Q: What chemical problem does this site on blasticidin-S deaminase pose for an antibody Fv?

A: The site is a helix and neighbouring loops, where acidic side chains and lysines mix with nonpolar patches. A binder has to cover those patches while replacing the water it strips from charged groups and backbone. Every structure and outcome here is computed, and none comes from measurement.

Q: The target sequence is: MENIWNEMYSAAKAVLDPRKISDIVEAGGVAAAIEAGSGKLYTGVCVDCACTLGICAERNAIFNMITNGENKIKRVIAIGSDGKAMSPCGACRELMAQFMPDEYRNIEIMIDYENERIVTLGDLTPEWWI

The starting Fv is: VH: QVQLQESGPGLVKPSETLSLTCTVSGFSISSYAWHWVRQAPGKGLEWLGVILSVARTRYNTPFTSRLTISVDTSKNQFSLKLSSVTAADTAVYYCAREYYIGFDHWGQGTLVTVSS VL: EIVLTQSPDFQSVTPKEKVTITCRASQSDESPLHWYQQKPDQSPKLLIKHASKLASGIPSRFSGSGSGTDFTLTINSLEAEDAATYYCQQSGPLLSTFGQGTKLEIK

Here is the predicted structure of the unmutated complex.
Amino acid sequence: MENIWNEMYSAAKAVLDPRKISDIVEAGGVAAAIEAGSGKLYTGVCVDCACTLGICAERNAIFNMITNGENKIKRVIAIGSDGKAMSPCGACRELMAQFMPDEYRNIEIMIDYENERIVTLGDLTPEWWI
Amino acid sequence: QVQLQESGPGLVKPSETLSLTCTVSGFSISSYAWHWVRQAPGKGLEWLGVILSVARTRYNTPFTSRLTISVDTSKNQFSLKLSSVTAADTAVYYCAREYYIGFDHWGQGTLVTVSS
Amino acid sequence: EIVLTQSPDFQSVTPKEKVTITCRASQSDESPLHWYQQKPDQSPKLLIKHASKLASGIPSRFSGSGSGTDFTLTINSLEAEDAATYYCQQSGPLLSTFGQGTKLEIK
């Protein structure tokens, strides 16, 4: 496995922090790391809210990347409280596709860290509208 | 092929700072999680803390005011400083690597005695 | 804040017998649970990760099971080199904690 995936896993683990924010909001149970085009890493955590106000860890990390002036995504990992990697949800797949409409199919996604399963966003978006 | 080796003084006076270094060979310190664990004579294992991504640390609750874990990437080393030690801090100190989950590589341990 | 309580603290055992060690967490937070073996004057060695998966190089006579708050390490046919102290560990995202240990000795 390339060393970058180990660095990304460590970065996501470092911000993993499951907690209640209030009686109706939880955060930090999933953490994500994004490698931007420059090679720099950005992290984010999930926030679970009512009324469609929540955000997945991947999208939070992408917004962190945008805030820091980068706009290209190379690699993505998201991990849960059990330490296992997981596939991005449909909303996260959609945001990445719209963000990089000409290149998104090449984004690498780690979906099983222990077994070193890496797929592309193209593999996860067959017959996409864009 | 990964080896971890603790080094530092074996004797520290009460109220002083215990300082240890773990030298890592076979892997870059910039990846993985790097832990300190101690074991008082005849007692069980006690987790002290971790450094992640070369800068982010987490400490076991009783140690948050006294413990510092740091890294020197140029030497491929990470270090422990425990301030204001007492006899209760006498222990074998281990460094360990965490790959994915679980501590899969451990140093040999070094005994530190806190005594006047 | 999770306390891991192992049982028994000590057991004198006969070779070839099945041995069971338990670990109980004071509460469940879905953190992975691991088992370590420590022989006299040696560093701990990872045996079982994530409750039930054998670590690399560990003989198949070792197995782990459990979830939630109750976990078990089993040695199906004890060998003389298995005389050691065994620790469970729960590794949460913020904190890690060890059980107090279970010492096995050969009769």

How do I tell the residues apart?

A: H: and L: mark the binder's heavy and light chains, and unprefixed residues belong to the target. Numbering is sequential along each chain and follows no antibody scheme.

Q: Would ordering L:K53R give me a better binder than I have now?

A: No, the prediction is a worse binder. In CDR-L2, L:K53 lies against E114 and forms a salt bridge with it. Arginine keeps the charge but cannot be placed reliably, so the contacts leave the loss unexplained.

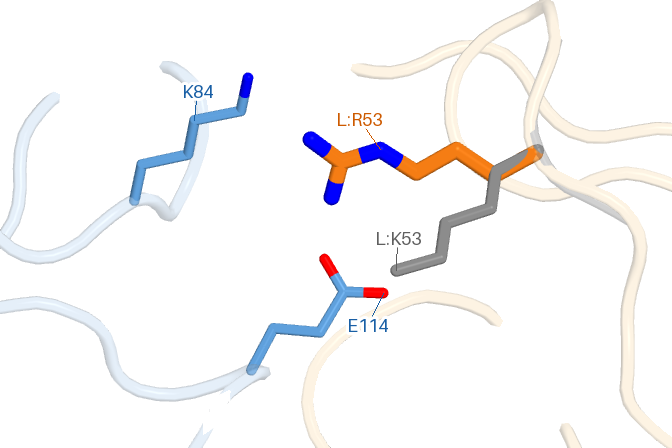
L:K53R is overlaid on the earlier pose near K84 and E114, with the old side chain gray, the new one orange and target residues blue. These views use one predicted model apiece and draw its polar contacts as dashes; the description keeps to bonds found in a majority of the models.

Q: What would you expect if H:L52Y were tested against the target?

A: Expect much stronger binding, probably, making this the best design so far. The leucine in CDR-H2 contacts A14, whereas tyrosine covers both K13 and A14. Next door, H:S53 gains a backbone hydrogen bond to S10. The broad ring plausibly suits the surface formed by a small alanine and the hydrocarbon stem of a lysine.

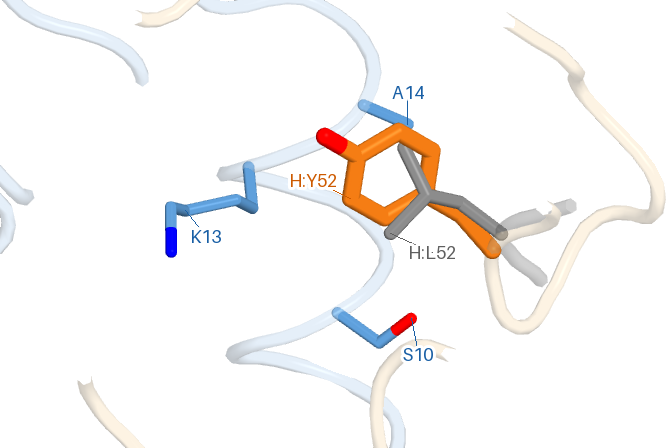
H:L52Y is shown with S10, K13 and A14.

Q: I'm curious whether H:Y32Q with H:Y99M leaves the target bound more firmly than the best design so far does.

A: No, less firmly, as modelled. In CDR-H1, H:Y32 rests on N6 and hydrogen-bonds to it. Glutamine bonds to the N6 backbone and keeps the backbone bond to S10, but loses the packing. In CDR-H3, H:Y99 leans on Y113, while methionine only grazes N6. Losing aromatic surface may be the cost, though neither mutation can be blamed separately.

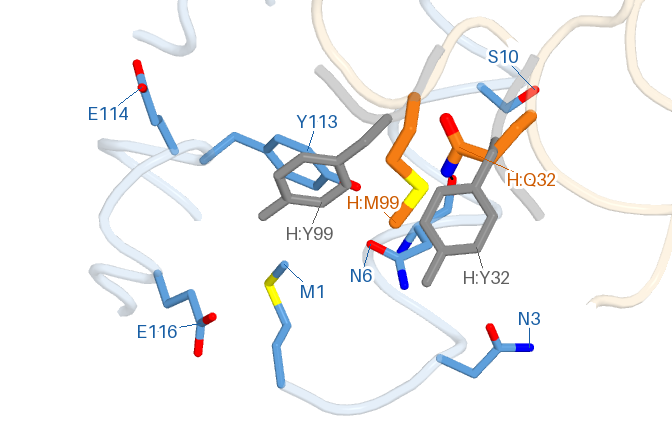
H:Y32Q and H:Y99M are shown with N6, S10 and Y113.

Q: Does binding get worse or better with H:Y100D plus L:P93I?

A: Far worse, the prediction says. H:Y100 in CDR-H3 sits against Y9, Y113 and E114 and makes a backbone hydrogen bond to K13. L:P93 in CDR-L3 meets L16 and P18. Neither replacement has a dependable position. Aspartate might be repelled by E114, and removing proline might loosen its loop, but these effects cannot be separated.

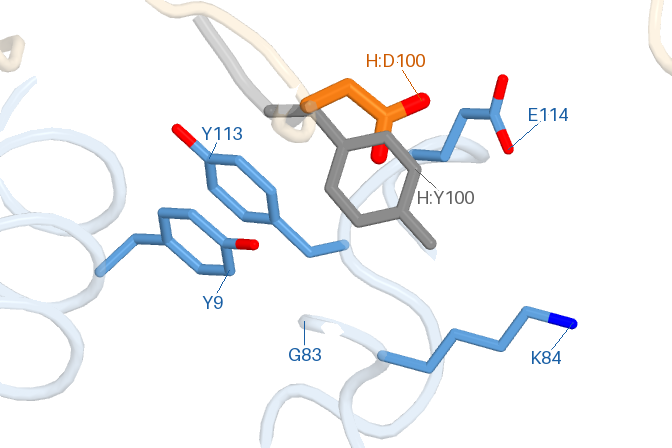
H:Y100D is overlaid on the earlier pose near Y9, Y113 and E114.

Q: Does H:Y100H give better affinity than the best design so far has?

A: No, poorer predicted affinity. Histidine still touches Y113 and E114 and adds hydrogen bonds to their backbone, but the Y9 contact and the bond to K13 go. The new bonds may not repay the cost of taking a more polar ring out of water.

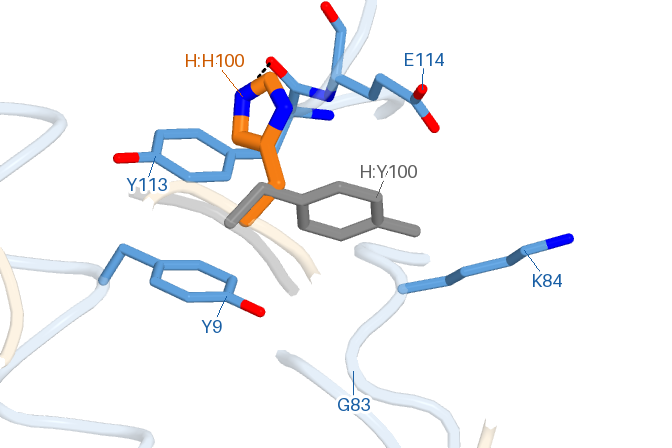
H:Y100H is shown with Y9, Y113 and E114.

Q: If H:S30M and H:S31R were made, would binding suffer?

A: Yes, it is predicted to suffer badly. In CDR-H1, H:S30 only brushes E7, while H:S31 hydrogen-bonds to N3 and fits against N6. The placement of both new side chains is uncertain. Long residues may crowd the start of the helix, but the contacts do not establish that.

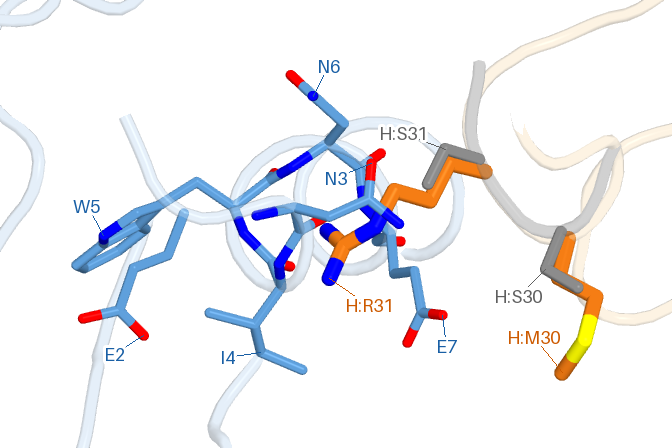
H:S30M and H:S31R are overlaid on the earlier pose near N3, N6 and E7.

Q: Would ordering H:I101F with L:L94R get me a better binder?

A: Yes, a better binder by prediction, and both mutations carry forward. H:I101 in CDR-H3 hardly reaches Y9, K13 and D82, whereas phenylalanine settles against Y9, K13 and G83. In CDR-L3, arginine keeps leucine's contact with D17 and adds a salt bridge. Filling space and pairing charges could each help, and neither is isolated.

Elsewhere, H:S53 gains contact with E7 and H:R58 bonds to the K13 backbone. H:Y100 loses its bond to K13, and the framework residue L:K49 loses its salt bridge with E114.

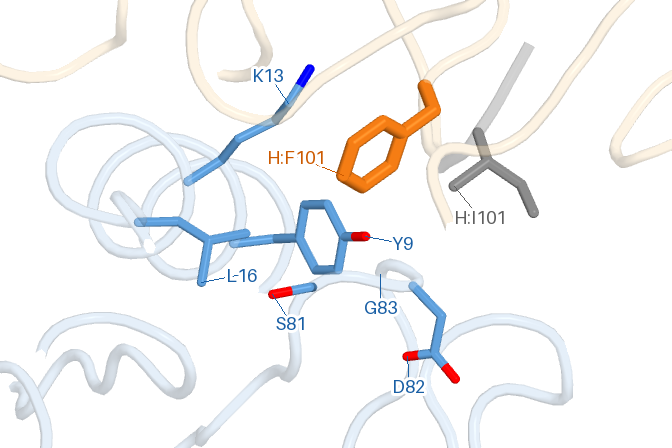
H:I101F is shown with Y9, K13, D82 and G83.

Q: What would you expect from H:R58H?

A: Expect weaker binding, likely. From CDR-H2, H:R58 hydrogen-bonds to the backbone of K13, A14 and L16, while histidine scarcely reaches A14. Arginine's length and donor groups seem suited to carbonyls exposed where the helix ends. H:Y52 gains a bond to K13, but packing is lost between H:S53 and E7, H:V54 and A11, and H:F101 and Y9.

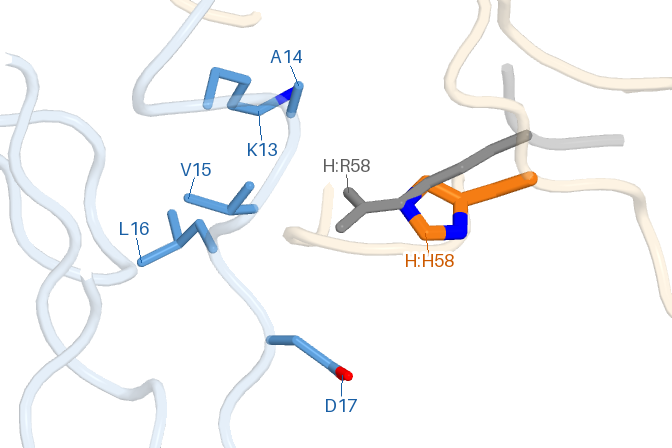
H:R58H is shown with K13, A14 and L16.

Q: Does H:S53I leave the target held more firmly than the best design so far does?

A: No, less firmly in the prediction. H:S53 nestles against E7 and hydrogen-bonds to S10 and the backbone of E7 and A11. Isoleucine makes no lasting contact here, and H:V54 leaves A11. New bonds from H:S30 to E7 and H:Y52 to K13 apparently cannot replace a small hydroxyl close to the helix.

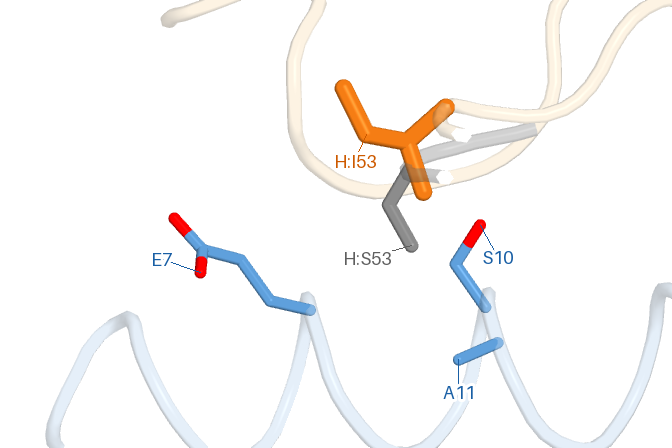
H:S53I is shown with E7, S10 and A11.

Q: Is binding worse or better with H:Y52L and H:R58H together?

A: Much worse, as computed. Leucine keeps A14 but gives up K13, and histidine loses arginine's backbone bonds without finding a stable contact. H:S53 loses its hold on E7, and H:V54 on A11, although L:K49 regains E114 and L:P93 makes a backbone bond to K13. Since H:R58H alone costs less, removing the tyrosine probably adds to the damage.

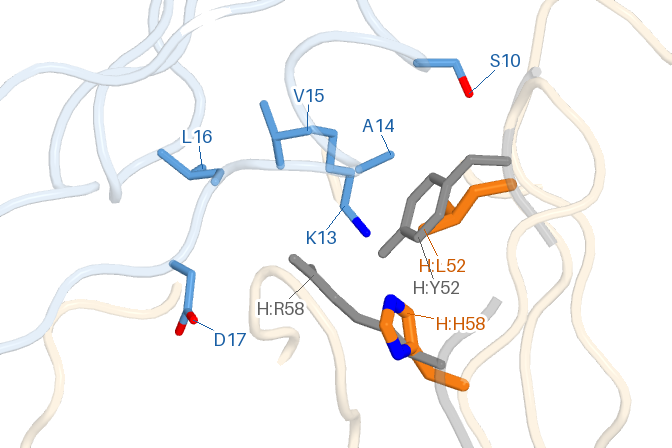
H:Y52L and H:R58H are shown with K13, A14 and L16.

Q: Does H:Y100P offer better affinity than the best design so far?

A: Yes, better predicted affinity, and the mutation is kept. Proline holds on to Y113 and E114 while giving up Y9. Around it, H:Y99 gains a hydrogen bond to E116, H:F101 trades Y9 and K13 for E114, and L:K49 recovers its salt bridge with E114. H:R58 loses its bond to the K13 backbone. Proline's compact nonpolar ring restricts the backbone, which may set CDR-H3 in a shape that serves its neighbours.

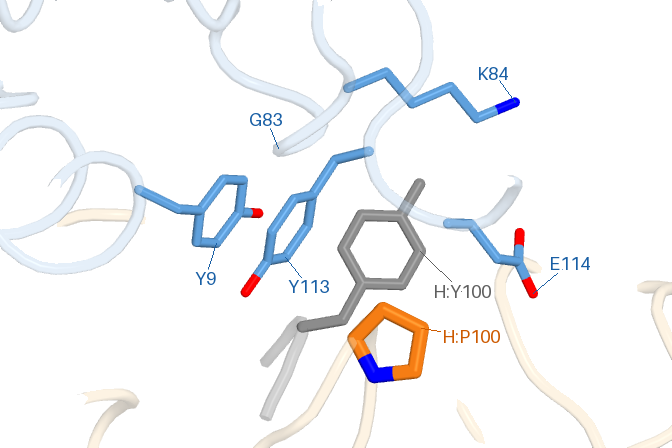
H:Y100P is shown with Y9, Y113 and E114.

Q: If H:S53H were made, would binding suffer?

A: Yes, modelled binding would suffer. Histidine lies against E7, S10 and A11 and keeps the backbone bond to S10. However, serine's other hydrogen bonds disappear, as does the contact between H:V54 and A11. Broader packing seems a poor exchange for that close polar fit.

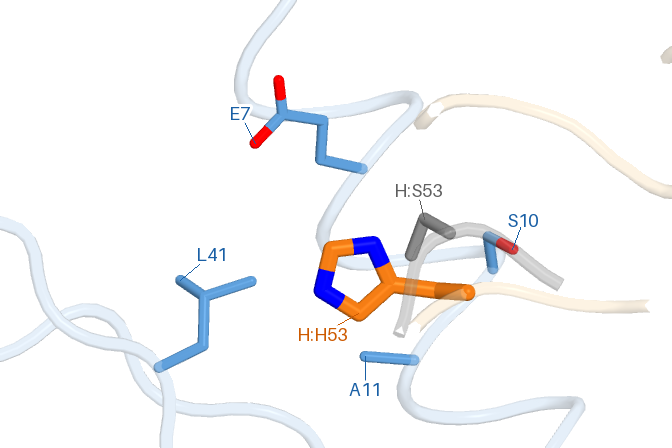
H:S53H is shown with E7, S10 and A11.

Q: Would I get a better binder by ordering H:S53I with H:P100A?

A: No, a far worse one is predicted. Isoleucine now touches E7 and S10 but lacks serine's hydrogen bonds. Alanine only skims Y9 and Y113, where proline rests on Y113 and E114. H:F101 shifts from E114 to K13 and D82, and the bonds from H:Y99 to E116 and H:S31 to N3 are lost. Both the helix contact and the loop shape may suffer, in unknown proportions.

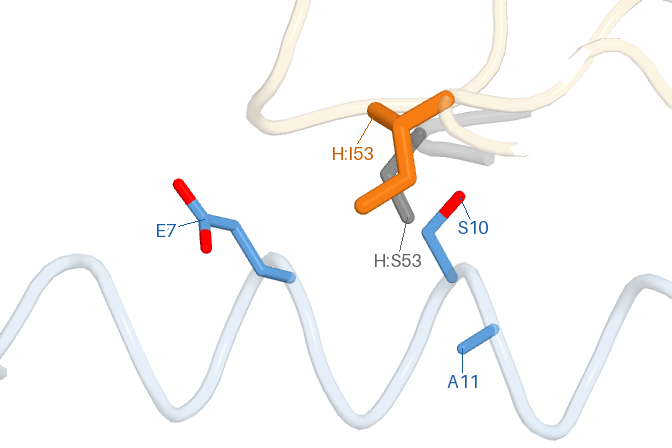
H:S53I is shown beside E7, S10 and A11.

Q: What would you expect if H:Y52L and L:K53T were applied?

A: Expect much weaker binding, likely. Leucine here reaches both K13 and A14, as tyrosine does, but threonine hardly meets E114 and loses lysine's salt bridge. H:S53 gives up its contacts with E7 to lean on S10 and A11, and H:S31 loses its bond to N3. The missing charge is a plausible cause, but leucine is also the poorer residue when compared alone, so both may contribute.

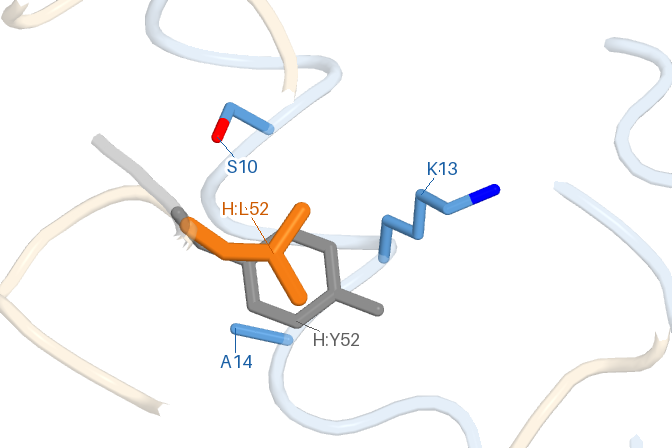
H:Y52L is shown with S10, K13 and A14.

Q: Which design comes out best overall?

A: The one carrying H:L52Y, H:Y100P, H:I101F and L:L94R. It is predicted to bind far better than the start, with a confidently modelled interface. Its sequence is: VH: QVQLQESGPGLVKPSETLSLTCTVSGFSISSYAWHWVRQAPGKGLEWLGVIYSVARTRYNTPFTSRLTISVDTSKNQFSLKLSSVTAADTAVYYCAREYPFGFDHWGQGTLVTVSS VL: EIVLTQSPDFQSVTPKEKVTITCRASQSDESPLHWYQQKPDQSPKLLIKHASKLASGIPSRFSGSGSGTDFTLTINSLEAEDAATYYCQQSGPRLSTFGQGTKLEIK

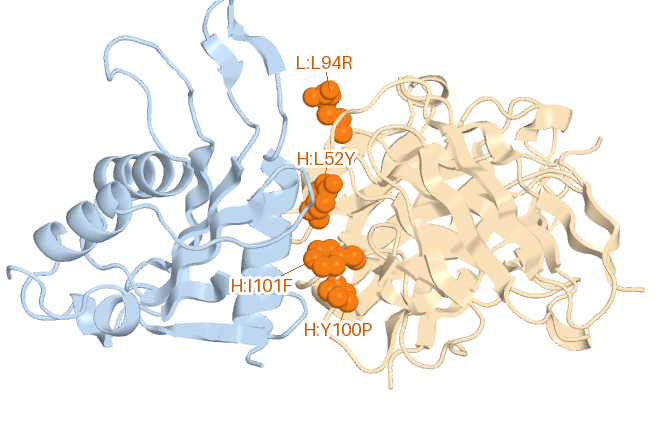
The whole final complex shows the target in pale blue and the binder in pale orange, with side chains that differ from the start as orange spheres.

Q: What does this target want from a binder?

A: Along the helix, the predictions favor an aromatic H:Y52 over K13 and A14, a small hydrogen-bonding H:S53, and a long donor, H:R58, reaching the backbone of A14 and L16. Against Y113 and E114 they favor the rigid H:P100, with the lysine L:K53 pairing with E114. The bulky H:F101 and the positive L:R94 beside D17 are supported only as a pair.

They disfavor bulk in place of H:S53, histidine in place of H:R58 or H:Y100, and even arginine for L:K53. On the less specific evidence of paired mutations, they also favor keeping H:S30 and H:S31 small, H:Y32 and H:Y99 aromatic, and L:P93 against L16 and P18.